Substitutions in a minibinder designed against ribonuclease VapC

The target is bacterial ribonuclease VapC: MMLMDVNVLVYAHREDAKDHRAYRDWLEFVINSNTAYGFSELVLSGFIRVVTHPKVFEKPSSLEVAIAFAQQFRSAEYAVCLAPGRNHWDLFLQCVQSISAQGNDIPDAYHAALALEWDCDWVTADKGFRRFKGLRVRHPLK

The starting binder is an 87-residue minibinder: SNLSDGEIRHLQFRAVAELLGEFKEITKGIKKLSGSVSDEAKALVAKMKELARRIQNGEVSEEEFDAEMAEVKEALAALRAELEALQ

Backbone model:
Amino acid sequence: MMLMDVNVLVYAHREDAKDHRAYRDWLEFVINSNTAYGFSELVLSGFIRVVTHPKVFEKPSSLEVAIAFAQQFRSAEYAVCLAPGRNHWDLFLQCVQSISAQGNDIPDAYHAALALEWDCDWVTADKGFRRFKGLRVRHPLK
Amino acid sequence: SNLSDGEIRHLQFRAVAELLGEFKEITKGIKKLSGSVSDEAKALVAKMKELARRIQNGEVSEEEFDAEMAEVKEALAALRAELEALQ
């Protein structure tokens, strides 16, 4: 099952993002494919924060538009909500320790642990996630 | 018996996710050929998503899992037969 990072959703949503059309078409293909896909509400929260941010985008998305995109993604018939289970905390600590995580590495380890717990392909444009041992990292456009 | 609780939940979650994918494929085929999908099929998808949530929370015994998966697999076989009849 695929689990998408914040950056994938941002690039699929923002017309002014690099490679936007390719990300949009890829995301539409996944949503309409014959397989279920996973989502994390933490990723969706991060998506809304980024696309509405006036210091990230000159013309930020309105809150209404950002929520509508997030709701469409999470409410699709075959979208599966993934949340931390009983093993997540131990997996998270293993991820943090394995890369000697500092500061901004900590949220990445949290996402990595979620994908590891539920045996997901972590779909991201950030190759930094390849540092997490055992995590299957997939770039959406490759 | 030799598997940890986490390993059991992992295997159970994968089984549900695979059946969700199969339901998606079959129901898309039925919709393409007949123009609609039954309310029973839609309700079954919602049941499988709820089962996946309960597995993640450790709320499902092995007996409950086996019973619910048997019900889902029976419904899937009926939908597969419906798709074949449309082809």

All structures and outcomes described here are computed predictions, and none has been tested in the laboratory.

Round 1 changes binder aspartate 5 to tyrosine and glutamate 25 to lysine, and the modeled complex is greatly stabilized. Both positions lie in the first helix. Tyr5 rests against target Arg86, where Asp5 formed a salt bridge, and Lys25 keeps the contact with target Asn34. Elsewhere, binder Lys28 gains a hydrogen bond to that asparagine, and binder Arg9 no longer sits near the like charge of target Arg86. These indirect changes may contribute, although neither substitution can be credited alone. This variant becomes the parent, the design on which further substitutions are made.

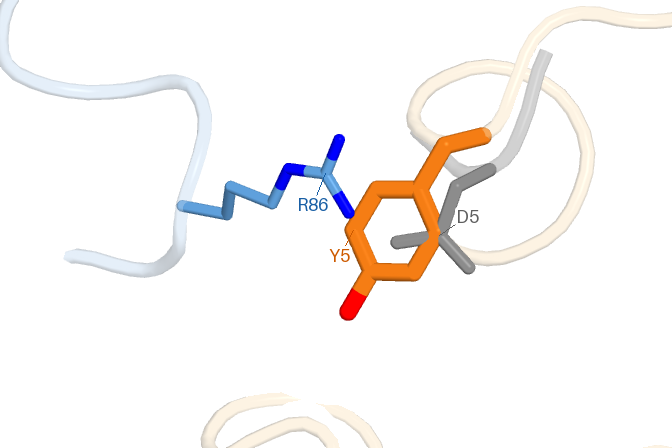
Aspartate 5 to tyrosine beside target Arg86, with the old side chain in gray, the new one in orange and the target in blue. Throughout, dashed lines are the polar contacts of just the one model drawn; the text goes by what most predictions agree on, which may be fewer bonds.

In round 2, with binder lysine 24 changed to asparagine and lysine 49 to phenylalanine, the complex is predicted to form far less readily. In the parent, Lys24 hydrogen bonds to the backbone of target Ile31, Ser33 and Thr35, while Lys49, on the binder's second helix, does the same with target Ala76, Glu77 and Ala79. The variant cannot be placed reliably on the target, plausibly because asparagine lacks the reach of lysine and the phenylalanine ring cannot donate such bonds. The parent is kept.

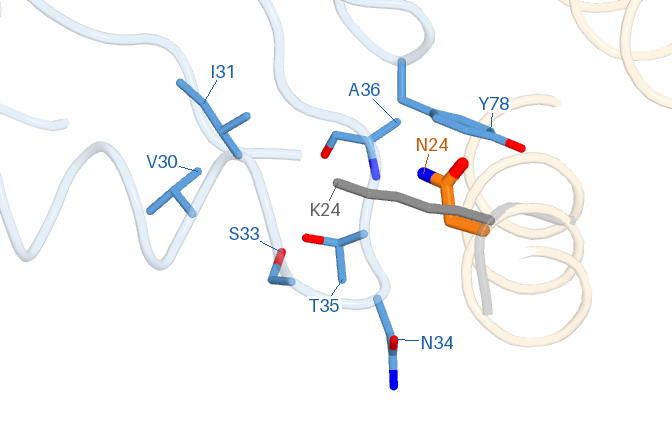
Lysine 24 to asparagine, overlaid on the parent's pose, with target Val30, Ile31, Ser33 to Ala36 and Tyr78.

Round 3, binder lysine 42 to arginine, seems neutral for predicted binding. Lys42, in the second helix, only grazes target Glu77, whereas Arg42 forms a salt bridge with it. A charge pair at the edge of an interface may gain little over the same groups surrounded by water. The substitution is not carried forward.

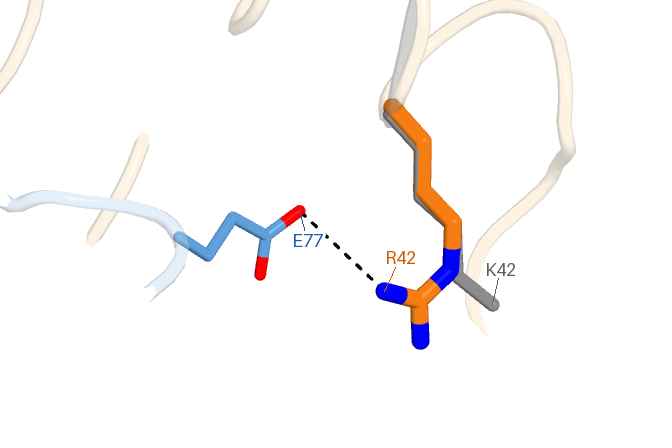
Lysine 42 to arginine, with target Glu77.

In round 4, the binder with phenylalanine 13 changed to tyrosine is predicted to engage the target far less tightly than the parent. Phe13 extends from the first helix into a hydrophobic patch formed by target Met1, Val80, Leu82 and Trp118. Tyrosine adds only a hydroxyl, yet no dependable bound arrangement emerges, suggesting that the patch cannot accommodate the extra length or polarity. The parent stands.

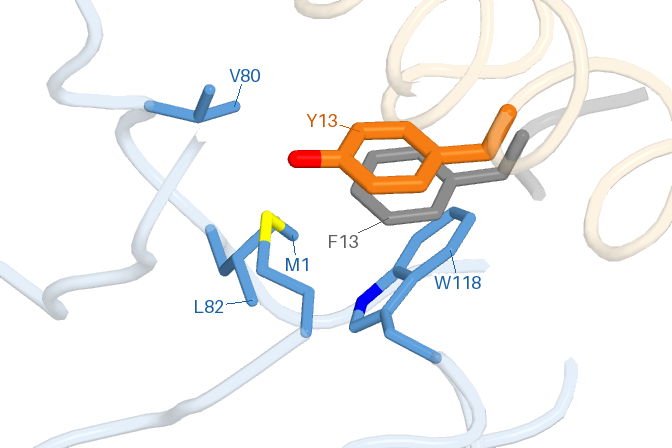
Phenylalanine 13 to tyrosine, with target Met1, Val80, Leu82 and Trp118.

When binder valine 45 to serine is modeled in round 5, the complex is strongly destabilized. Val45, in the second helix, lies against target Glu77 and Tyr78. Serine is smaller and polar, and probably gives up that nonpolar packing. The variant's position on the target is uncertain, and valine is retained.

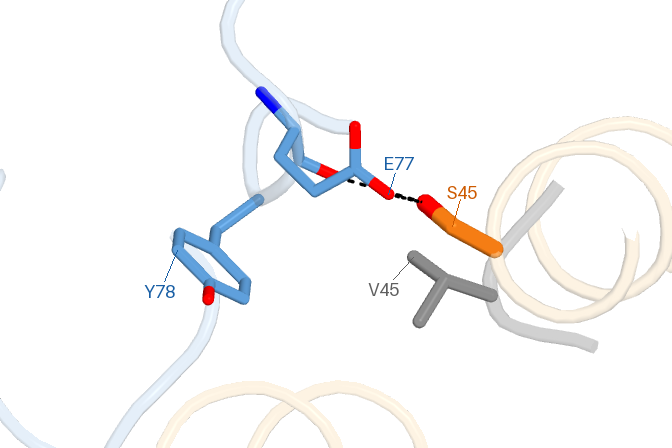
Valine 45 to serine, with target Glu77 and Tyr78.

In round 6, with binder lysine 49 changed to isoleucine, the complex is expected to form much less readily. Isoleucine has no amino group to offer the backbone of target Ala76, Glu77 and Ala79, and the variant finds no clear binding mode. This single substitution shows that replacing Lys49 is costly even with binder Lys24 intact, probably through loss of those hydrogen bonds. The parent is unchanged.

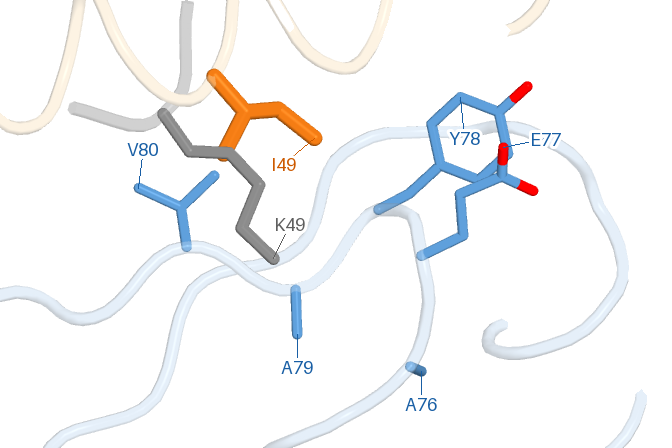
Lysine 49 to isoleucine, with target Ala76 through Val80.

Round 7, which pairs binder tyrosine 5 to proline with glycine 21 to alanine, seems to hurt predicted binding severely. In the parent, Tyr5 contacts target Arg86, and Gly21, further along the first helix, skims target Asn34, Thr35 and Ala36. Proline could disturb the start of the helix, or the new methyl group could crowd the target loop. With no trustworthy structure for the complex, this round cannot separate the two, and the pair is set aside.

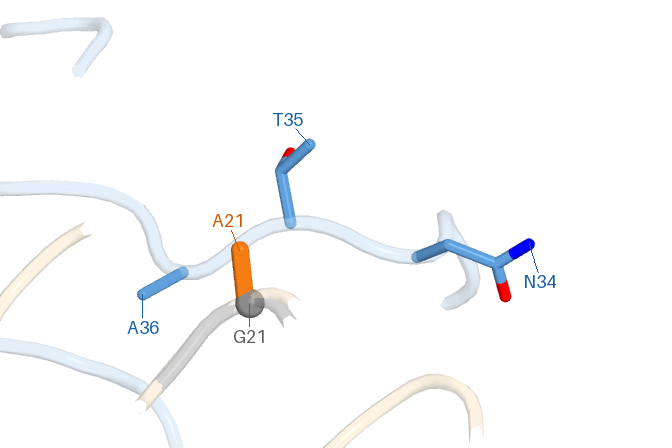
Glycine 21 to alanine, overlaid on the parent's pose, with target Asn34, Thr35 and Ala36.

In round 8, the binder with lysine 24 changed to leucine is computed to hold the target far less tightly than the parent. Besides its backbone hydrogen bonds, Lys24 lies along target Ser33, Asn34, Thr35 and Tyr78. Leucine offers nonpolar surface but no charged tip, and the variant does not dock convincingly. Together with round 2, this suggests that the position needs both length and a hydrogen bond donor. Lysine stays.

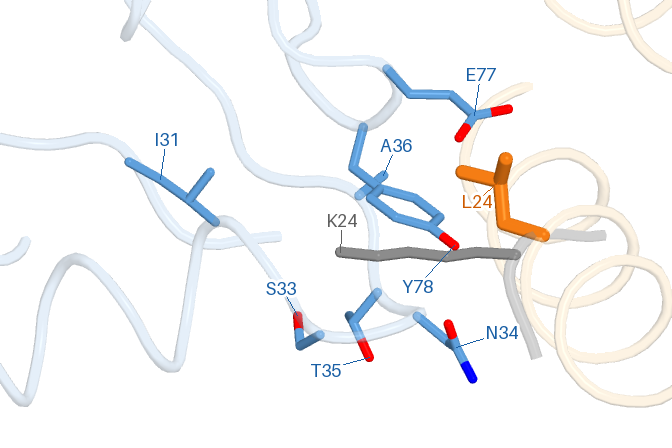
Lysine 24 to leucine, with target Ile31, Ser33 to Ala36, Glu77 and Tyr78.

When round 9 changes binder valine 45 to tyrosine, the modeled complex is greatly destabilized. The ring may be too bulky for the space beside target Glu77 and Tyr78, although the variant's contacts cannot be assigned. Since serine also fares badly, the site appears to suit a compact nonpolar side chain. The parent is kept.

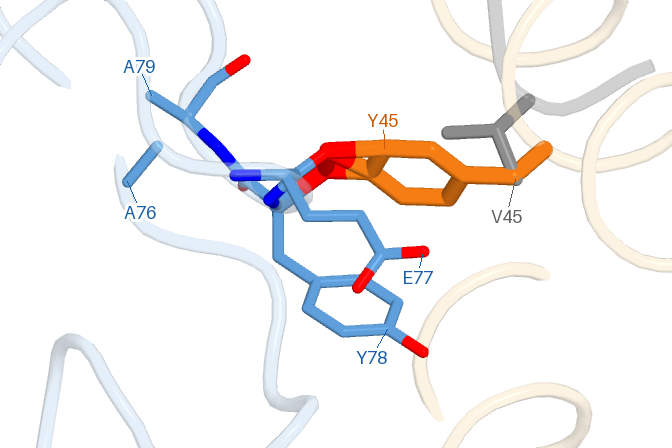
Valine 45 to tyrosine, with target Ala76 through Ala79.

In round 10, with binder arginine 14 changed to glutamate and lysine 28 to arginine, the complex is predicted to form far less readily. On the parent's first helix, Arg14 makes a salt bridge with target Asp119, and Lys28 hydrogen bonds to target Asn34 and the backbone of Asn32. The variant has no well-defined placement. Glutamate would face a like charge, and arginine's broader tip may fit poorly where lysine did, so either could be responsible. Neither is retained.

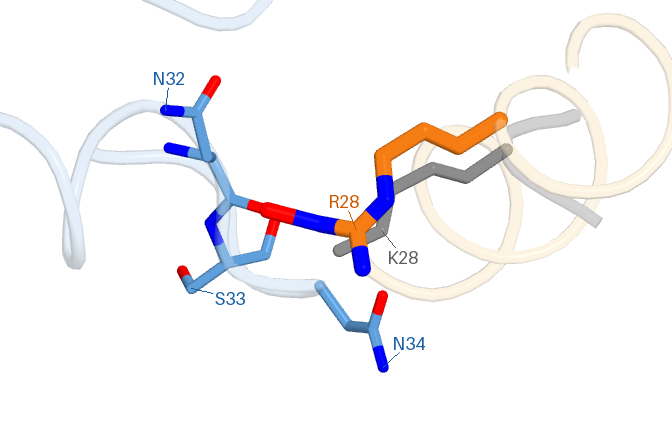
Lysine 28 to arginine, with target Asn32, Ser33 and Asn34.

Round 11, binder arginine 9 to alanine, seems to help predicted binding. Both residues touch target Trp118 from the first helix, so the contacts do not explain the gain. One possibility is that a small, helix-favoring residue is easier to accommodate than a long, positively charged one in the vicinity of target Arg86. The Ala9 variant becomes the parent.

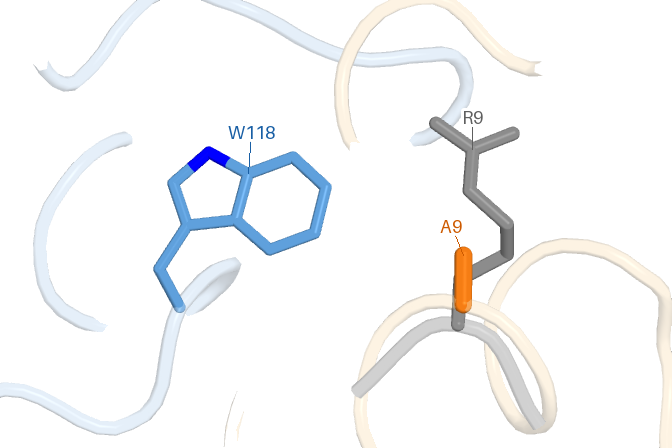
Arginine 9 to alanine, with target Trp118.

In round 12, the binder with tyrosine 5 changed to proline is predicted to engage the target more tightly than the parent. Pro5 rests on target Arg86 as Tyr5 did, leaving no obvious explanation in the contacts. Proline is often well suited to the first turn of a helix and may steady it here. The result points to binder Ala21 as the likelier problem in round 7, although the parent then still had Arg9. Pro5 is carried forward.

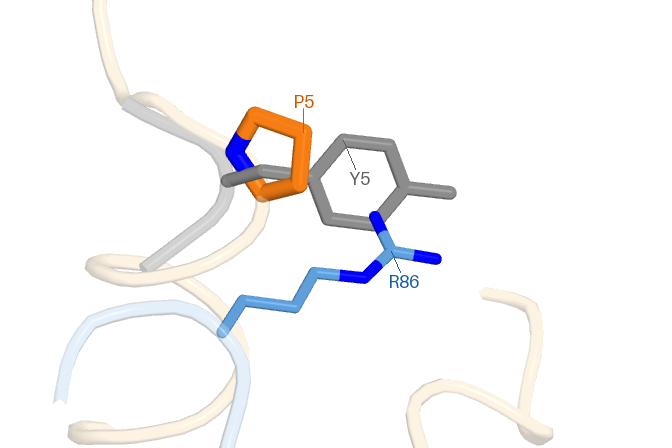
Tyrosine 5 to proline, with target Arg86.

When binder arginine 14 to tyrosine and glutamine 56 to tyrosine are modeled in round 13, the complex is strongly destabilized. In the parent, Arg14 pairs with target Asp119, while Gln56, in the binder's second helix, hydrogen bonds to the backbone of target Cys81 and Ala83 and lies against Leu82 and Trp118. Tyrosine cannot supply the salt bridge and is unlikely to reproduce the bonds of the glutamine amide. The bound geometry is unresolved, as is each substitution's share of the loss, and both are dropped.

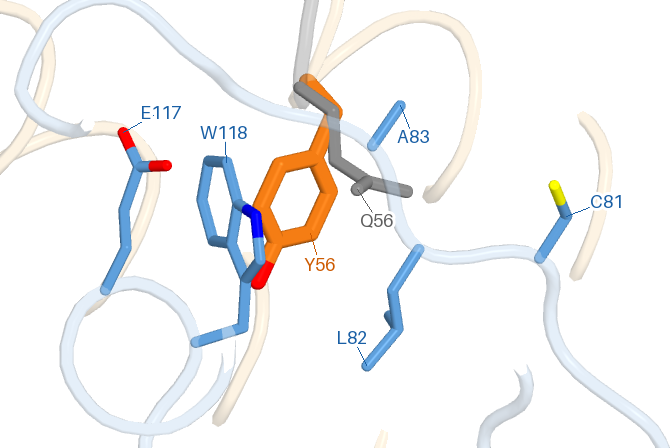
Glutamine 56 to tyrosine, overlaid on the parent's pose, with target Cys81, Leu82, Ala83, Glu117 and Trp118.

In round 14, with binder histidine 10 changed to lysine and phenylalanine 13 to leucine, the complex is expected to form more readily. Lys10 loses the histidine's hydrogen bond to the backbone of target Glu117 but stays against Asp119. Leu13 keeps only target Trp118 from the hydrophobic patch, while binder Ala17 now meets target Met1. Binder Arg14 loses its packing against target Asp119 but retains the salt bridge. These contacts do not readily account for the gain, which might reflect added positive charge near the aspartate or a better seating of the first helix over leucine. Both substitutions enter the parent.

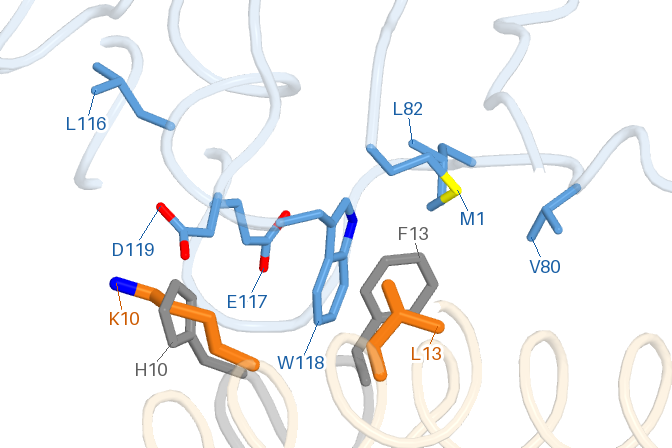
Histidine 10 to lysine and phenylalanine 13 to leucine, with target Met1, Val80, Leu82 and Leu116 through Asp119.

Round 15, binder glutamate 7 to aspartate, appears to leave predicted binding about the same. Either acid only brushes target Asn87 from the first helix, so shortening the side chain probably matters little. Binder Lys10 picks up a contact with target Glu117 without evident benefit. The parent keeps Glu7.

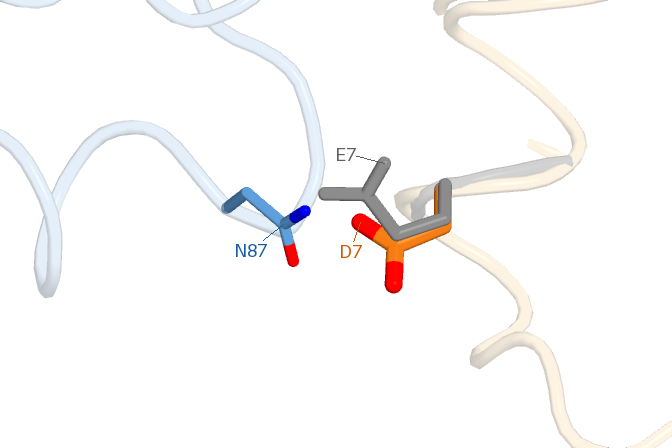
Glutamate 7 to aspartate, with target Asn87.

In round 16, the binder with phenylalanine 23 changed to methionine is computed to engage the target about as tightly as the parent. Phe23, in the first helix, makes only marginal contact with target Tyr78 in this parent, whereas Met23 settles against the ring. The cost of ordering a flexible side chain may offset the closer fit. Phenylalanine is retained.

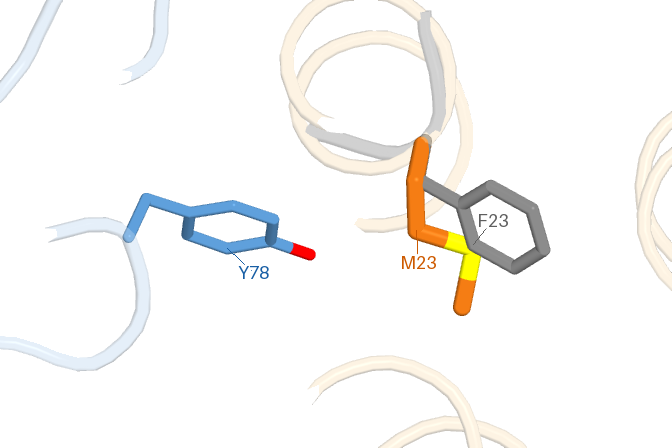
Phenylalanine 23 to methionine, with target Tyr78.

When round 17 changes binder lysine 49 to methionine and glutamine 56 to isoleucine, the modeled complex is greatly destabilized. Met49 lies against target Tyr78, Ala79 and Val80, and Ile56 against target Leu82, Ala83 and Trp118, but the backbone hydrogen bonds from both positions are gone. Binder Ala17 also loses its contact with target Met1, and binder Thr27 its hydrogen bond to target Tyr78. Nonpolar packing apparently does not replace these polar interactions, in agreement with round 6. The parent stands.

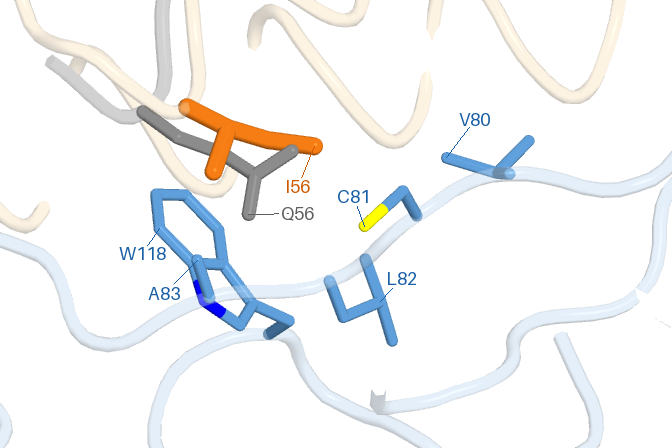
Glutamine 56 to isoleucine, with target Val80 through Ala83 and Trp118.

In round 18, with binder phenylalanine 23 changed to histidine and valine 37 to lysine, the complex is predicted to form about as readily as before. His23 sits against target Tyr78 and hydrogen bonds to it. Binder Val37, in a loop, has no persistent target contact, whereas Lys37 forms a salt bridge with target Glu77 and a hydrogen bond with Tyr78. As in round 3, the new polar contacts may only repay the cost of displacing water. Neither substitution is adopted.

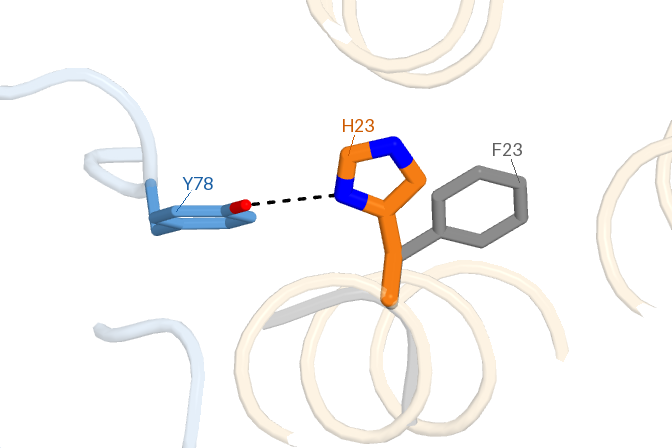
Phenylalanine 23 to histidine, with target Tyr78.

Round 19, combining binder lysine 25 to tyrosine with threonine 27 to phenylalanine, seems to hurt predicted binding. Tyr25 preserves the contact with target Asn34, but Phe27 loses the threonine's hydrogen bond to target Tyr78 and hardly meets that residue. The lost bond is a plausible cause, though the two first-helix substitutions are not tested separately. The parent is kept.

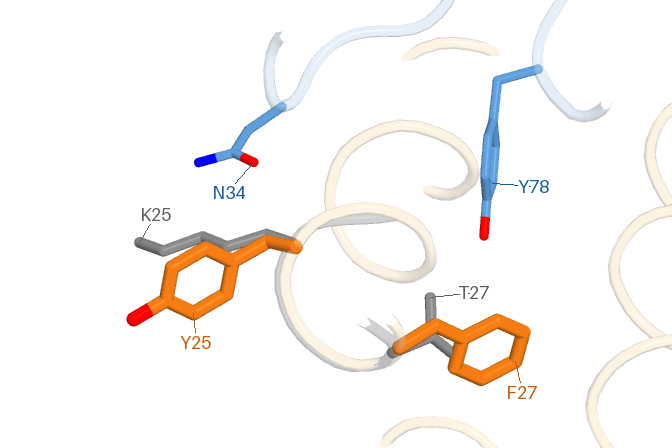
Lysine 25 to tyrosine and threonine 27 to phenylalanine, with target Asn34 and Tyr78.

The best design overall is the parent established in round 14. It differs from the start in carrying Pro5, Ala9, Lys10, Leu13 and Lys25, is predicted to bind far better, and has a confidently modeled interface.

Its sequence is: SNLSPGEIAKLQLRAVAELLGEFKKITKGIKKLSGSVSDEAKALVAKMKELARRIQNGEVSEEEFDAEMAEVKEALAALRAELEALQ

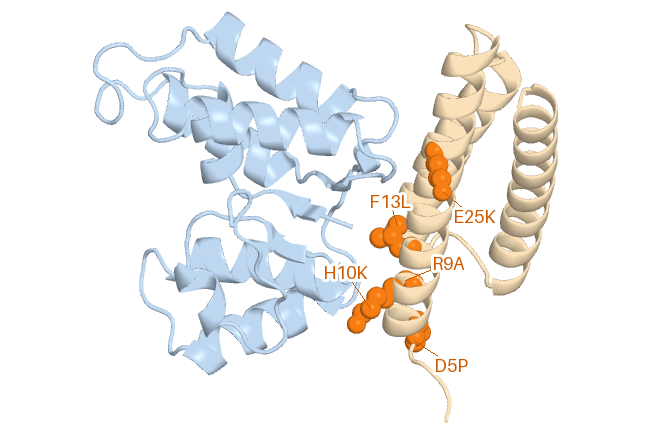
The final complex, with the target in pale blue, the binder in pale orange and the side chains that differ from the start as orange spheres.

The predictions favor a binder whose polar side chains reach the target's exposed backbone. Binder Lys24 serves target Ile31, Ser33 and Thr35, and binder Lys49 serves target Ala76, Glu77 and Ala79, and a nonpolar replacement at either is very costly. Binder Gln56 and Lys28 make similar backbone bonds, Thr27 bonds to target Tyr78, and binder Arg14 and Lys10 place positive charge by target Asp119, although the evidence for these comes only from paired substitutions.

For packing, the predictions favor nonpolar side chains of modest size: binder Val45 against target Glu77 and Tyr78, binder Ala9 and Leu13 (tested together with Lys10) against target Trp118, and binder Pro5 against target Arg86. They argue against tyrosine at binder position 13, a polar or bulky residue at 45, and probably anything larger than glycine at 21. Extra contacts with target Glu77 and Tyr78 from binder positions 23, 37 and 42 bring no clear predicted gain, so preserving the hydrogen bonds to the target backbone takes priority.